# Side-chain changes in a minibinder against a DUF3006 protein

The binding site on this DUF3006 domain-containing protein, from a Clostridiaceae bacterium, mixes two kinds of chemistry. A helix presents leucine and phenylalanine among arginines and lysine, while the neighbouring strands and loop carry several acidic groups. An 88-residue minibinder must cover nonpolar surface while accommodating charges that are costly to remove from water.

Target sequence: MTGIIDRFEGGFAVVELPDGIQNFALSDCPLDLSEGQVVIIEGGSITGIDEAATAARAEKLRSRFAHLKRRSDG

Starting binder sequence: MSKREEAEKLAEMLEDALKNGKVTAMGKVRYVTSPMLRSRAEEFLDFTKNNLDDLEAVLDKAGSYLENGRFNIFEIFLDMMEEIQAQQ

The two are predicted to dock like this:
Amino acid sequence: MTGIIDRFEGGFAVVELPDGIQNFALSDCPLDLSEGQVVIIEGGSITGIDEAATAARAEKLRSRFAHLKRRSDG
Amino acid sequence: MSKREEAEKLAEMLEDALKNGKVTAMGKVRYVTSPMLRSRAEEFLDFTKNNLDDLEAVLDKAGSYLENGRFNIFEIFLDMMEEIQAQQ
């Protein structure tokens, strides 16, 4: 399953899942995680980053930003 | 709404988010409770308040969060600005 990293607290990644928010220990994860990444969860642990989903999220944010900047420039 | 007025409203919304521990914008509630997110929001608020006459600089600062992979603070920024522009 996949989830979105909401934030980091006290050595844990706080992840939004379809079923709700769950904390995952960073000590068990060798990955270089960042807020907003889409992560793969297996067996109660973060096992990978969904790079395609993370990139798609970033592209949606870039598109929203481009529209906003166009309006602000007048 | 002028560019300065947009920057002023953004600063107000950032300040309120830090005070309340949450922001409601575009019909969504986002929490501003983690130390890292609060630190970035405080940094962005301070930058905005010191650059009220330069909205482009404020937008460029926000863009650096996106480019450095700080998607949560950046998405909050987008929600706030879209809310502000929707009031026009």

All structures here are computer models, and effects on binding are predicted by scoring them rather than measured. Each variant is made from the best design so far and compared with it, and every mutation is in the binder.

## 1. Glu6→Asn and Glu82→Tyr

In the starting design, Glu6 in helix 1 grazes target Ser72, and Glu82 in helix 4 forms a salt bridge with target Arg64. The variant scores about the same and is not kept.

Asn6 has no steady partner. Tyr82 hydrogen-bonds to the backbone of target Arg64 and Leu68 and lies against His67, Leu68 and Arg71, which may offset the lost salt bridge.

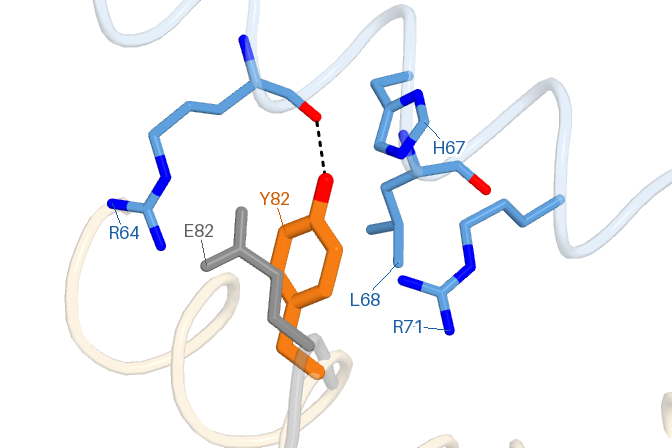
Glu82→Tyr, with the old side chain gray, the new one orange, and target Arg64, His67, Leu68 and Arg71 blue. Throughout, dashed lines are the polar contacts of just the one model drawn; a bond that most other predictions lack is treated as absent in the text.

## 2. Asn72→Gln and Met81→Leu

Both positions lie in helix 4, where Asn72 hydrogen-bonds to the backbone of target Asp6 and Met81 rests on target Leu68. This variant is superior by the score and becomes the best design so far.

Gln72 hydrogen-bonds to target Asp6 and Arg57 and touches Glu35, while Leu81 stays on target Leu68. The longer amide plausibly links the target's strand and helix, although neither mutation can be credited alone.

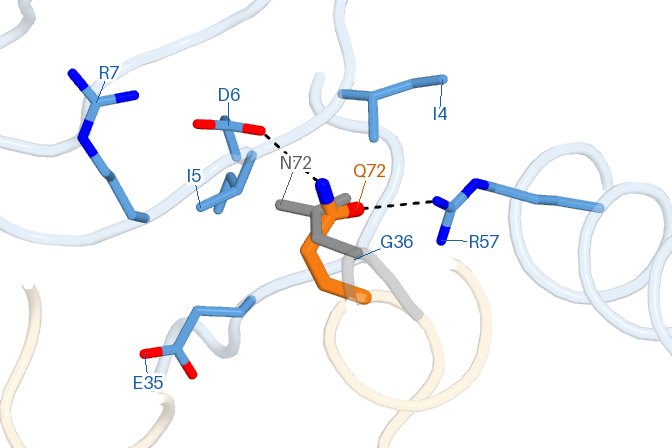
Asn72→Gln near target Asp6, Glu35 and Arg57.

## 3. Gln72→Arg and Gln85→Leu

Gln72 links target Asp6 and Arg57, and Gln85, late in helix 4, hydrogen-bonds to the backbone of target Leu68. Replacing both is expected to hurt, so the glutamines stay.

Arg72 forms salt bridges with target Asp6 and Glu16 but brings positive charge close to target Arg57. Leu85 cannot make the side-chain hydrogen bond. Either cost could outweigh the new ion pairs.

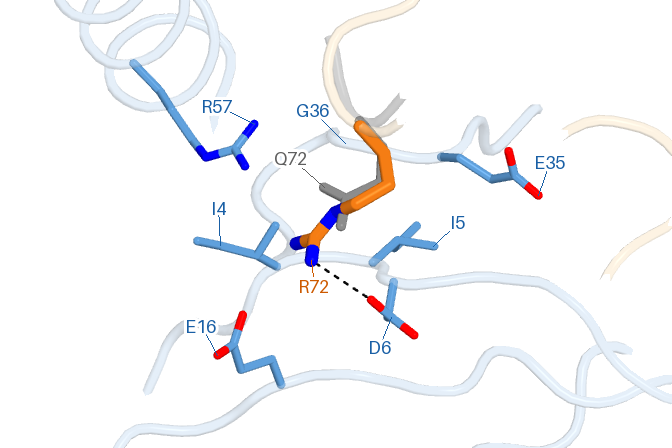
Gln72→Arg among target Asp6, Glu16, Glu35 and Arg57.

## 4. Glu75→Gln and Leu81→Ala

In helix 4, Glu75 pairs with target Arg57 and Arg64 and touches Leu61, while Leu81 contacts target Leu68. The variant is inferior by the score and is set aside.

Gln75 trades the salt bridges for a hydrogen bond to target Arg57. Ala81 still reaches target Leu68, but binder Leu78 and Glu82 no longer do. Lost charge pairing or thinner nonpolar cover may be responsible.

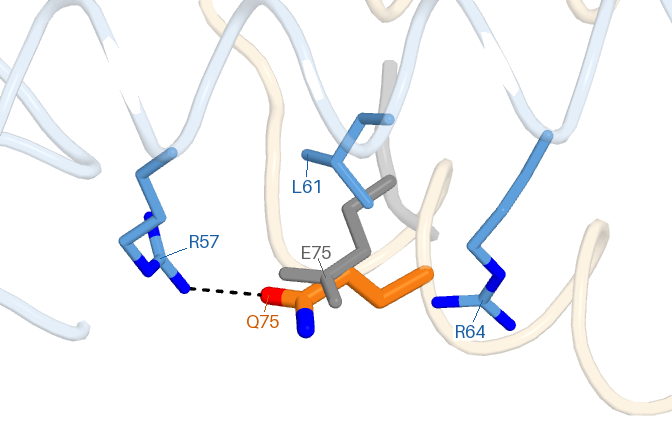
Glu75→Gln beside target Arg57, Leu61 and Arg64.

## 5. Arg30→Asn and Phe74→Asn

Arg30 in strand 2 only skims target Asp6 and Glu16, whereas Phe74 in helix 4 sits against target Leu61 and Phe65. These mutations are expected to hurt greatly and are dropped.

The variant cannot be placed reliably on the target, so its contacts are unknown. Losing the aromatic ring is the likelier cause, though this pair does not isolate it.

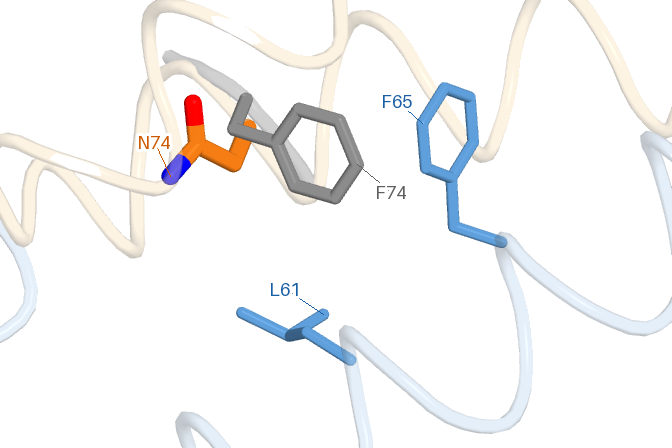
Phe74→Asn near target Leu61 and Phe65, with the variant overlaid on the earlier design's pose.

## 6. Gln85→Leu

Gln85, which touches target Leu68 and hydrogen-bonds to its backbone, now changes alone. By the score the result is inferior, and glutamine remains.

Leu85 contacts target Leu68 and Ser72 without that hydrogen bond, and binder Gln72 loses its bond to target Arg57. A polar side chain seems useful at this edge, and its loss may also account for variant 3.

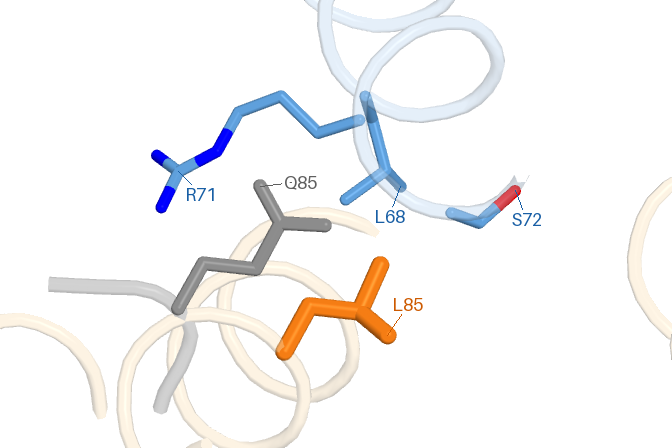
Gln85→Leu alongside target Leu68, Arg71 and Ser72.

## 7. Tyr31→Arg

Tyr31 in strand 2 lies against target Arg7. The mutation is expected to hurt and is not carried forward.

Arg31 still touches target Arg7, but probably repels it, whereas an aromatic ring can sit favorably against arginine. The salt bridge from binder Glu67 to target Arg62 also disappears, while one forms from binder Asp60 to target Lys69.

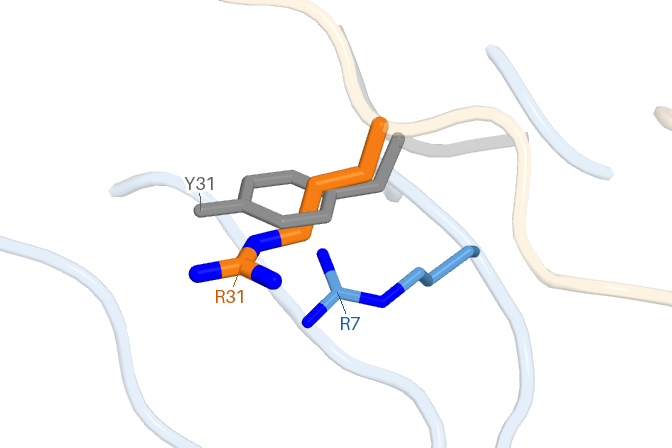
Tyr31→Arg next to target Arg7.

## 8. Leu81→Thr

Leu81 supplies nonpolar contact with target Leu68. The threonine variant is far inferior by the score, so leucine stays.

Thr81 keeps that contact, but binder Phe71 leaves target Thr54 and Ala58, and binder Gln72 loses its bond to target Arg57. Polar and β-branched, threonine suits a helix less well than methionine, leucine or alanine, and may disturb the seating of helix 4.

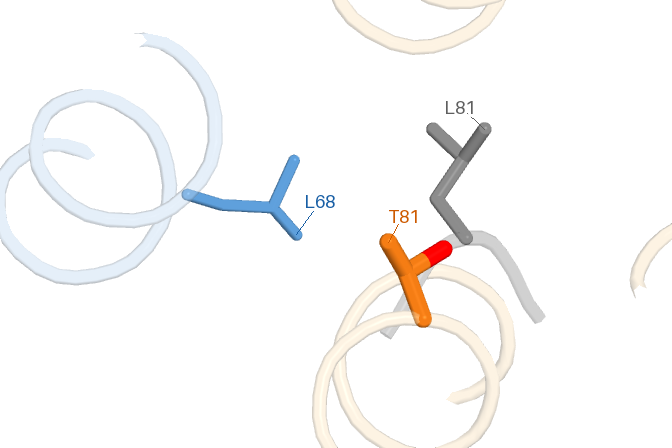
Leu81→Thr facing target Leu68.

## 9. Thr33→Asp and Asp79→Tyr

Thr33, in a loop, hydrogen-bonds to target Glu9, and Asp79 in helix 4 pairs with target Arg64. Together the mutations are expected to hurt, and neither is kept.

Asp33 merely brushes target Arg7, as Tyr79 does target Arg64. Both polar interactions vanish without a local replacement, and either loss could explain the result.

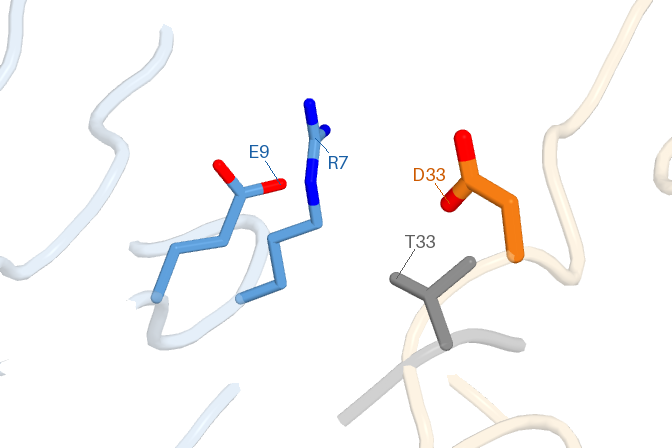
Thr33→Asp near target Arg7 and Glu9.

## 10. Gln72→Thr

Gln72 spans target Asp6 and Arg57 through hydrogen bonds. Threonine proves inferior by the score and is not adopted.

Thr72 hydrogen-bonds to target Glu35 and the Asp6 backbone but, like the original asparagine, misses Arg57. This suggests that glutamine's reach matters as well as its polarity.

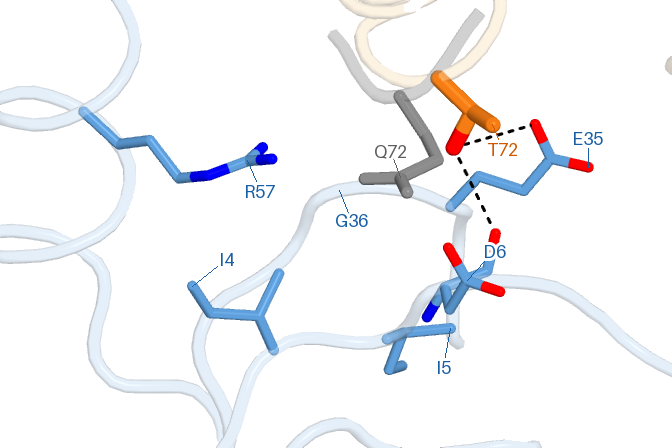
Gln72→Thr with target Asp6, Glu35 and Arg57.

## 11. Phe71→Leu and Glu75→Ser

Phe71 in helix 4 contacts target Thr54, Ala58 and Leu61. One turn along, Glu75 forms salt bridges with target Arg57 and Arg64. The variant is far superior by the score and becomes the best design so far.

Leu71 retains only target Ala58, and Ser75 only target Leu61. Elsewhere, binder Ser34 gains a hydrogen bond to target Glu35, and binder Gln72 meets target Gly36. Smaller side chains may let the binder settle more comfortably, but the contacts do not explain so large a gain or show which mutation provides it.

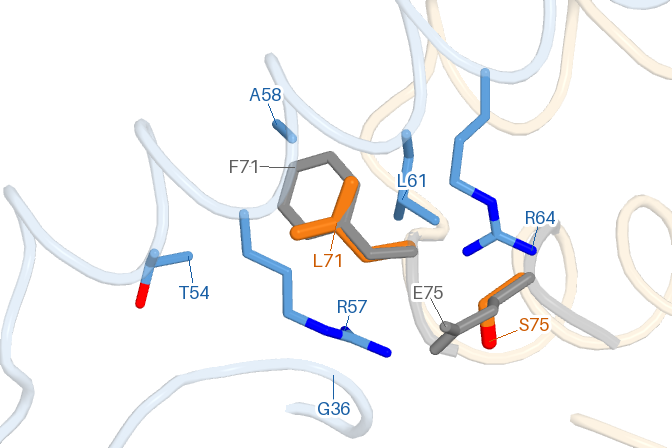
Phe71→Leu and Glu75→Ser opposite target Thr54, Arg57, Ala58, Leu61 and Arg64.

## 12. Leu55→Tyr and Leu66→Phe

In helix 3, Leu55 grazes target Ser72 and Leu66 rests against target Arg62. The aromatic replacements are expected to hurt and are discarded.

Tyr55 remains peripheral and Phe66 adds contact with target Ala58, but binder Leu81 loses target Leu68. The extra bulk may shift packing further along the interface.

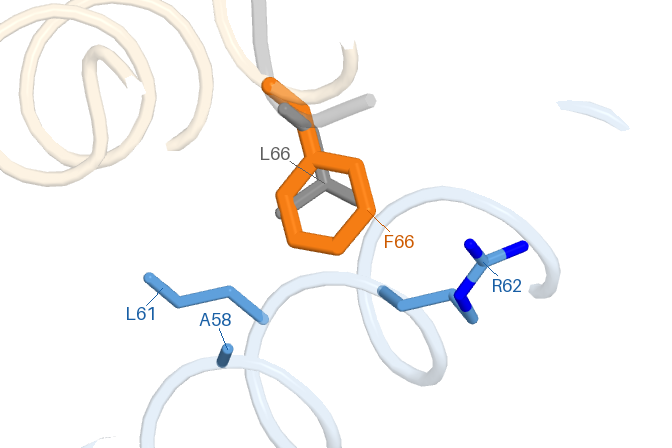
Leu66→Phe beside target Ala58, Leu61 and Arg62.

## 13. Glu67→Asp

Glu67 in helix 3 forms a salt bridge with target Arg62. Shortening it leaves the score essentially unchanged, and glutamate is retained.

Asp67 makes no steady target contact, so this bridge appears to contribute little, as is common for ion pairs exposed to water.

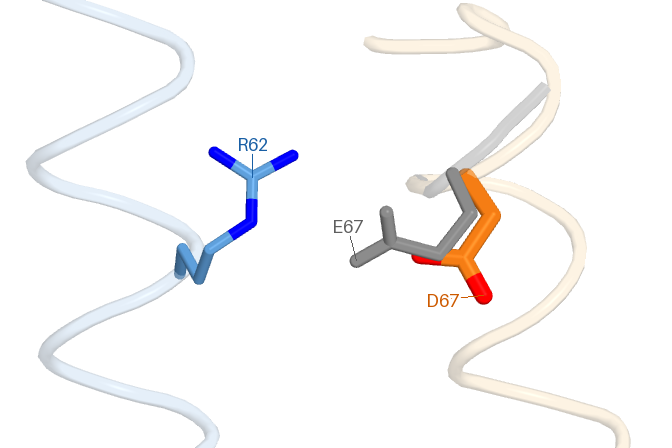
Glu67→Asp near target Arg62.

## 14. Phe74→Asn

Phe74, which covers target Leu61 and Phe65, now changes alone. The variant is inferior by a wide margin in the score, and phenylalanine stays.

Asn74 scarcely reaches target Leu61 and has no contact with Phe65. A small polar amide apparently cannot replace the ring on this hydrophobic patch, which supports the reading of variant 5.

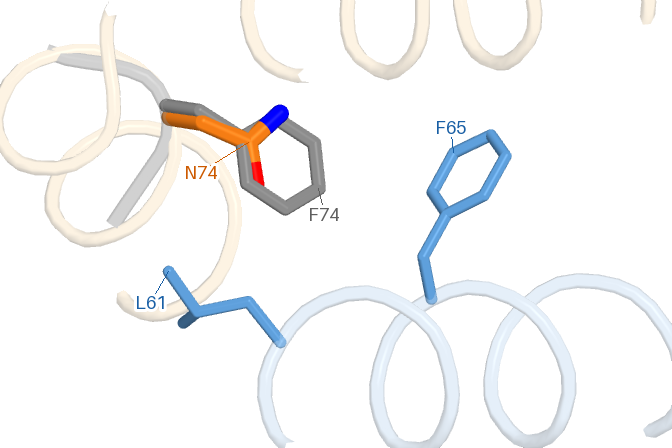
Phe74→Asn facing target Leu61 and Phe65.

## 15. Leu14→Ile and Leu37→Lys

Leu14 in helix 1 has no steady target contact, while Leu37 in helix 2 touches target Glu35. The pair is expected neither to help nor to hurt and is not kept.

Ile14 also lacks a partner. Lys37 forms salt bridges with target Asp6 and Glu35 and hydrogen-bonds to the Asp6 backbone. The cost of stripping water from these charges may cancel the gain.

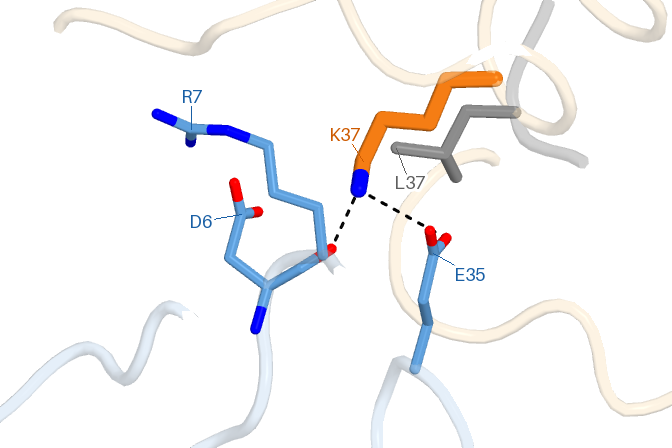
Leu37→Lys near target Asp6, Arg7 and Glu35.

## 16. Glu6→Phe

Glu6 in helix 1 has no lasting target contact in the best design so far. Phenylalanine here is expected to help and is carried forward.

Phe6 makes no lasting contact either, so the interface contacts do not explain the improvement. An effect within the binder itself is possible.

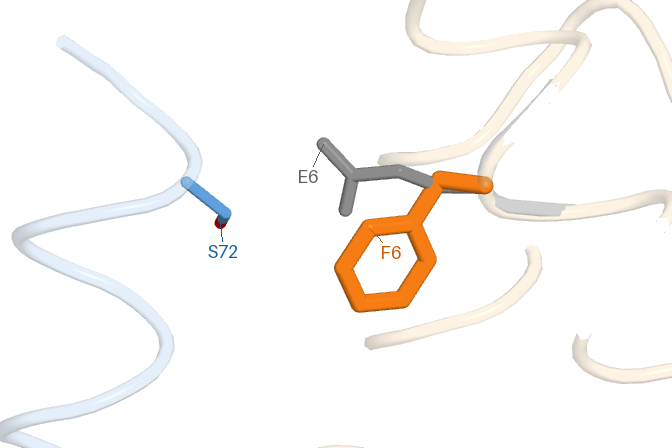
Glu6→Phe shown with target Ser72.

## 17. Leu71→His and Gln85→Trp

Leu71 sits against target Gly36 and Ala58. Gln85 touches target Leu68 and Arg71 and hydrogen-bonds to the Leu68 backbone. By the score this variant is far inferior, and it is dropped.

His71 keeps only target Ala58. Trp85 lies on target Arg71 and Ser72 without the backbone bond, and binder Leu81 loses target Leu68. A polar ring at a nonpolar spot and bulk at the helix end may both contribute.

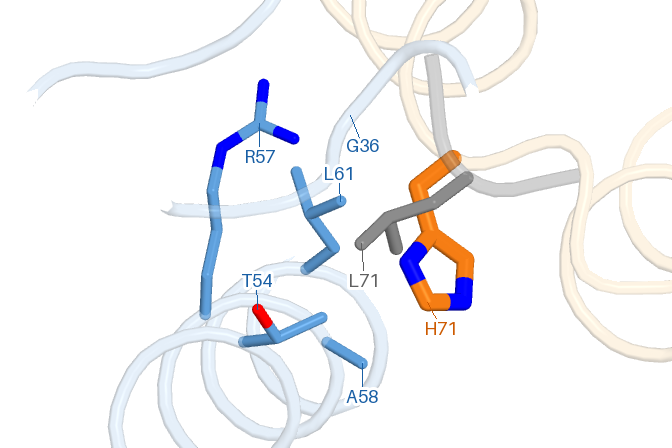
Leu71→His among target Gly36, Thr54, Arg57, Ala58 and Leu61.

## What the predictions favor

The best design overall is variant 16, which carries Glu6→Phe, Phe71→Leu, Asn72→Gln, Glu75→Ser and Met81→Leu. It is far superior to the start by the score, and its interface is predicted with confidence.

Final binder sequence: MSKREFAEKLAEMLEDALKNGKVTAMGKVRYVTSPMLRSRAEEFLDFTKNNLDDLEAVLDKAGSYLENGRLQIFSIFLDMLEEIQAQQ

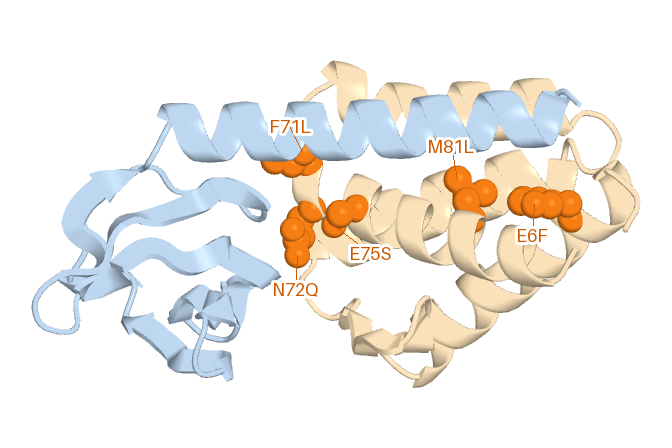
The final complex, with the target pale blue, the binder pale orange, and side chains that differ from the start as orange spheres.

The predictions favor a binder whose helix 4 lays a hydrophobic stripe along target Leu61, Phe65 and Leu68. Binder Phe74 and Leu81 have the clearest support, with the unmutated Leu78 between them. Glutamines suit the ends of this stripe: Gln72 reaches target Asp6 and Arg57, and Gln85 bonds to the target backbone. Leucine at 71 and serine at 75 are favored as a pair, as is tyrosine at 31 against target Arg7. Phenylalanine at 6 is favored for reasons that remain unclear.

The predictions disfavor small polar residues at binder positions 74 and 81, positive charge at 31, threonine at 72 and leucine at 85. They also argue against enlarging 55 and 66 together, or removing the polar contacts of both 33 and 79. Extra salt bridges are an unreliable guide to predicted affinity here, since variants that add them fare no better, while the largest improvement gives some up.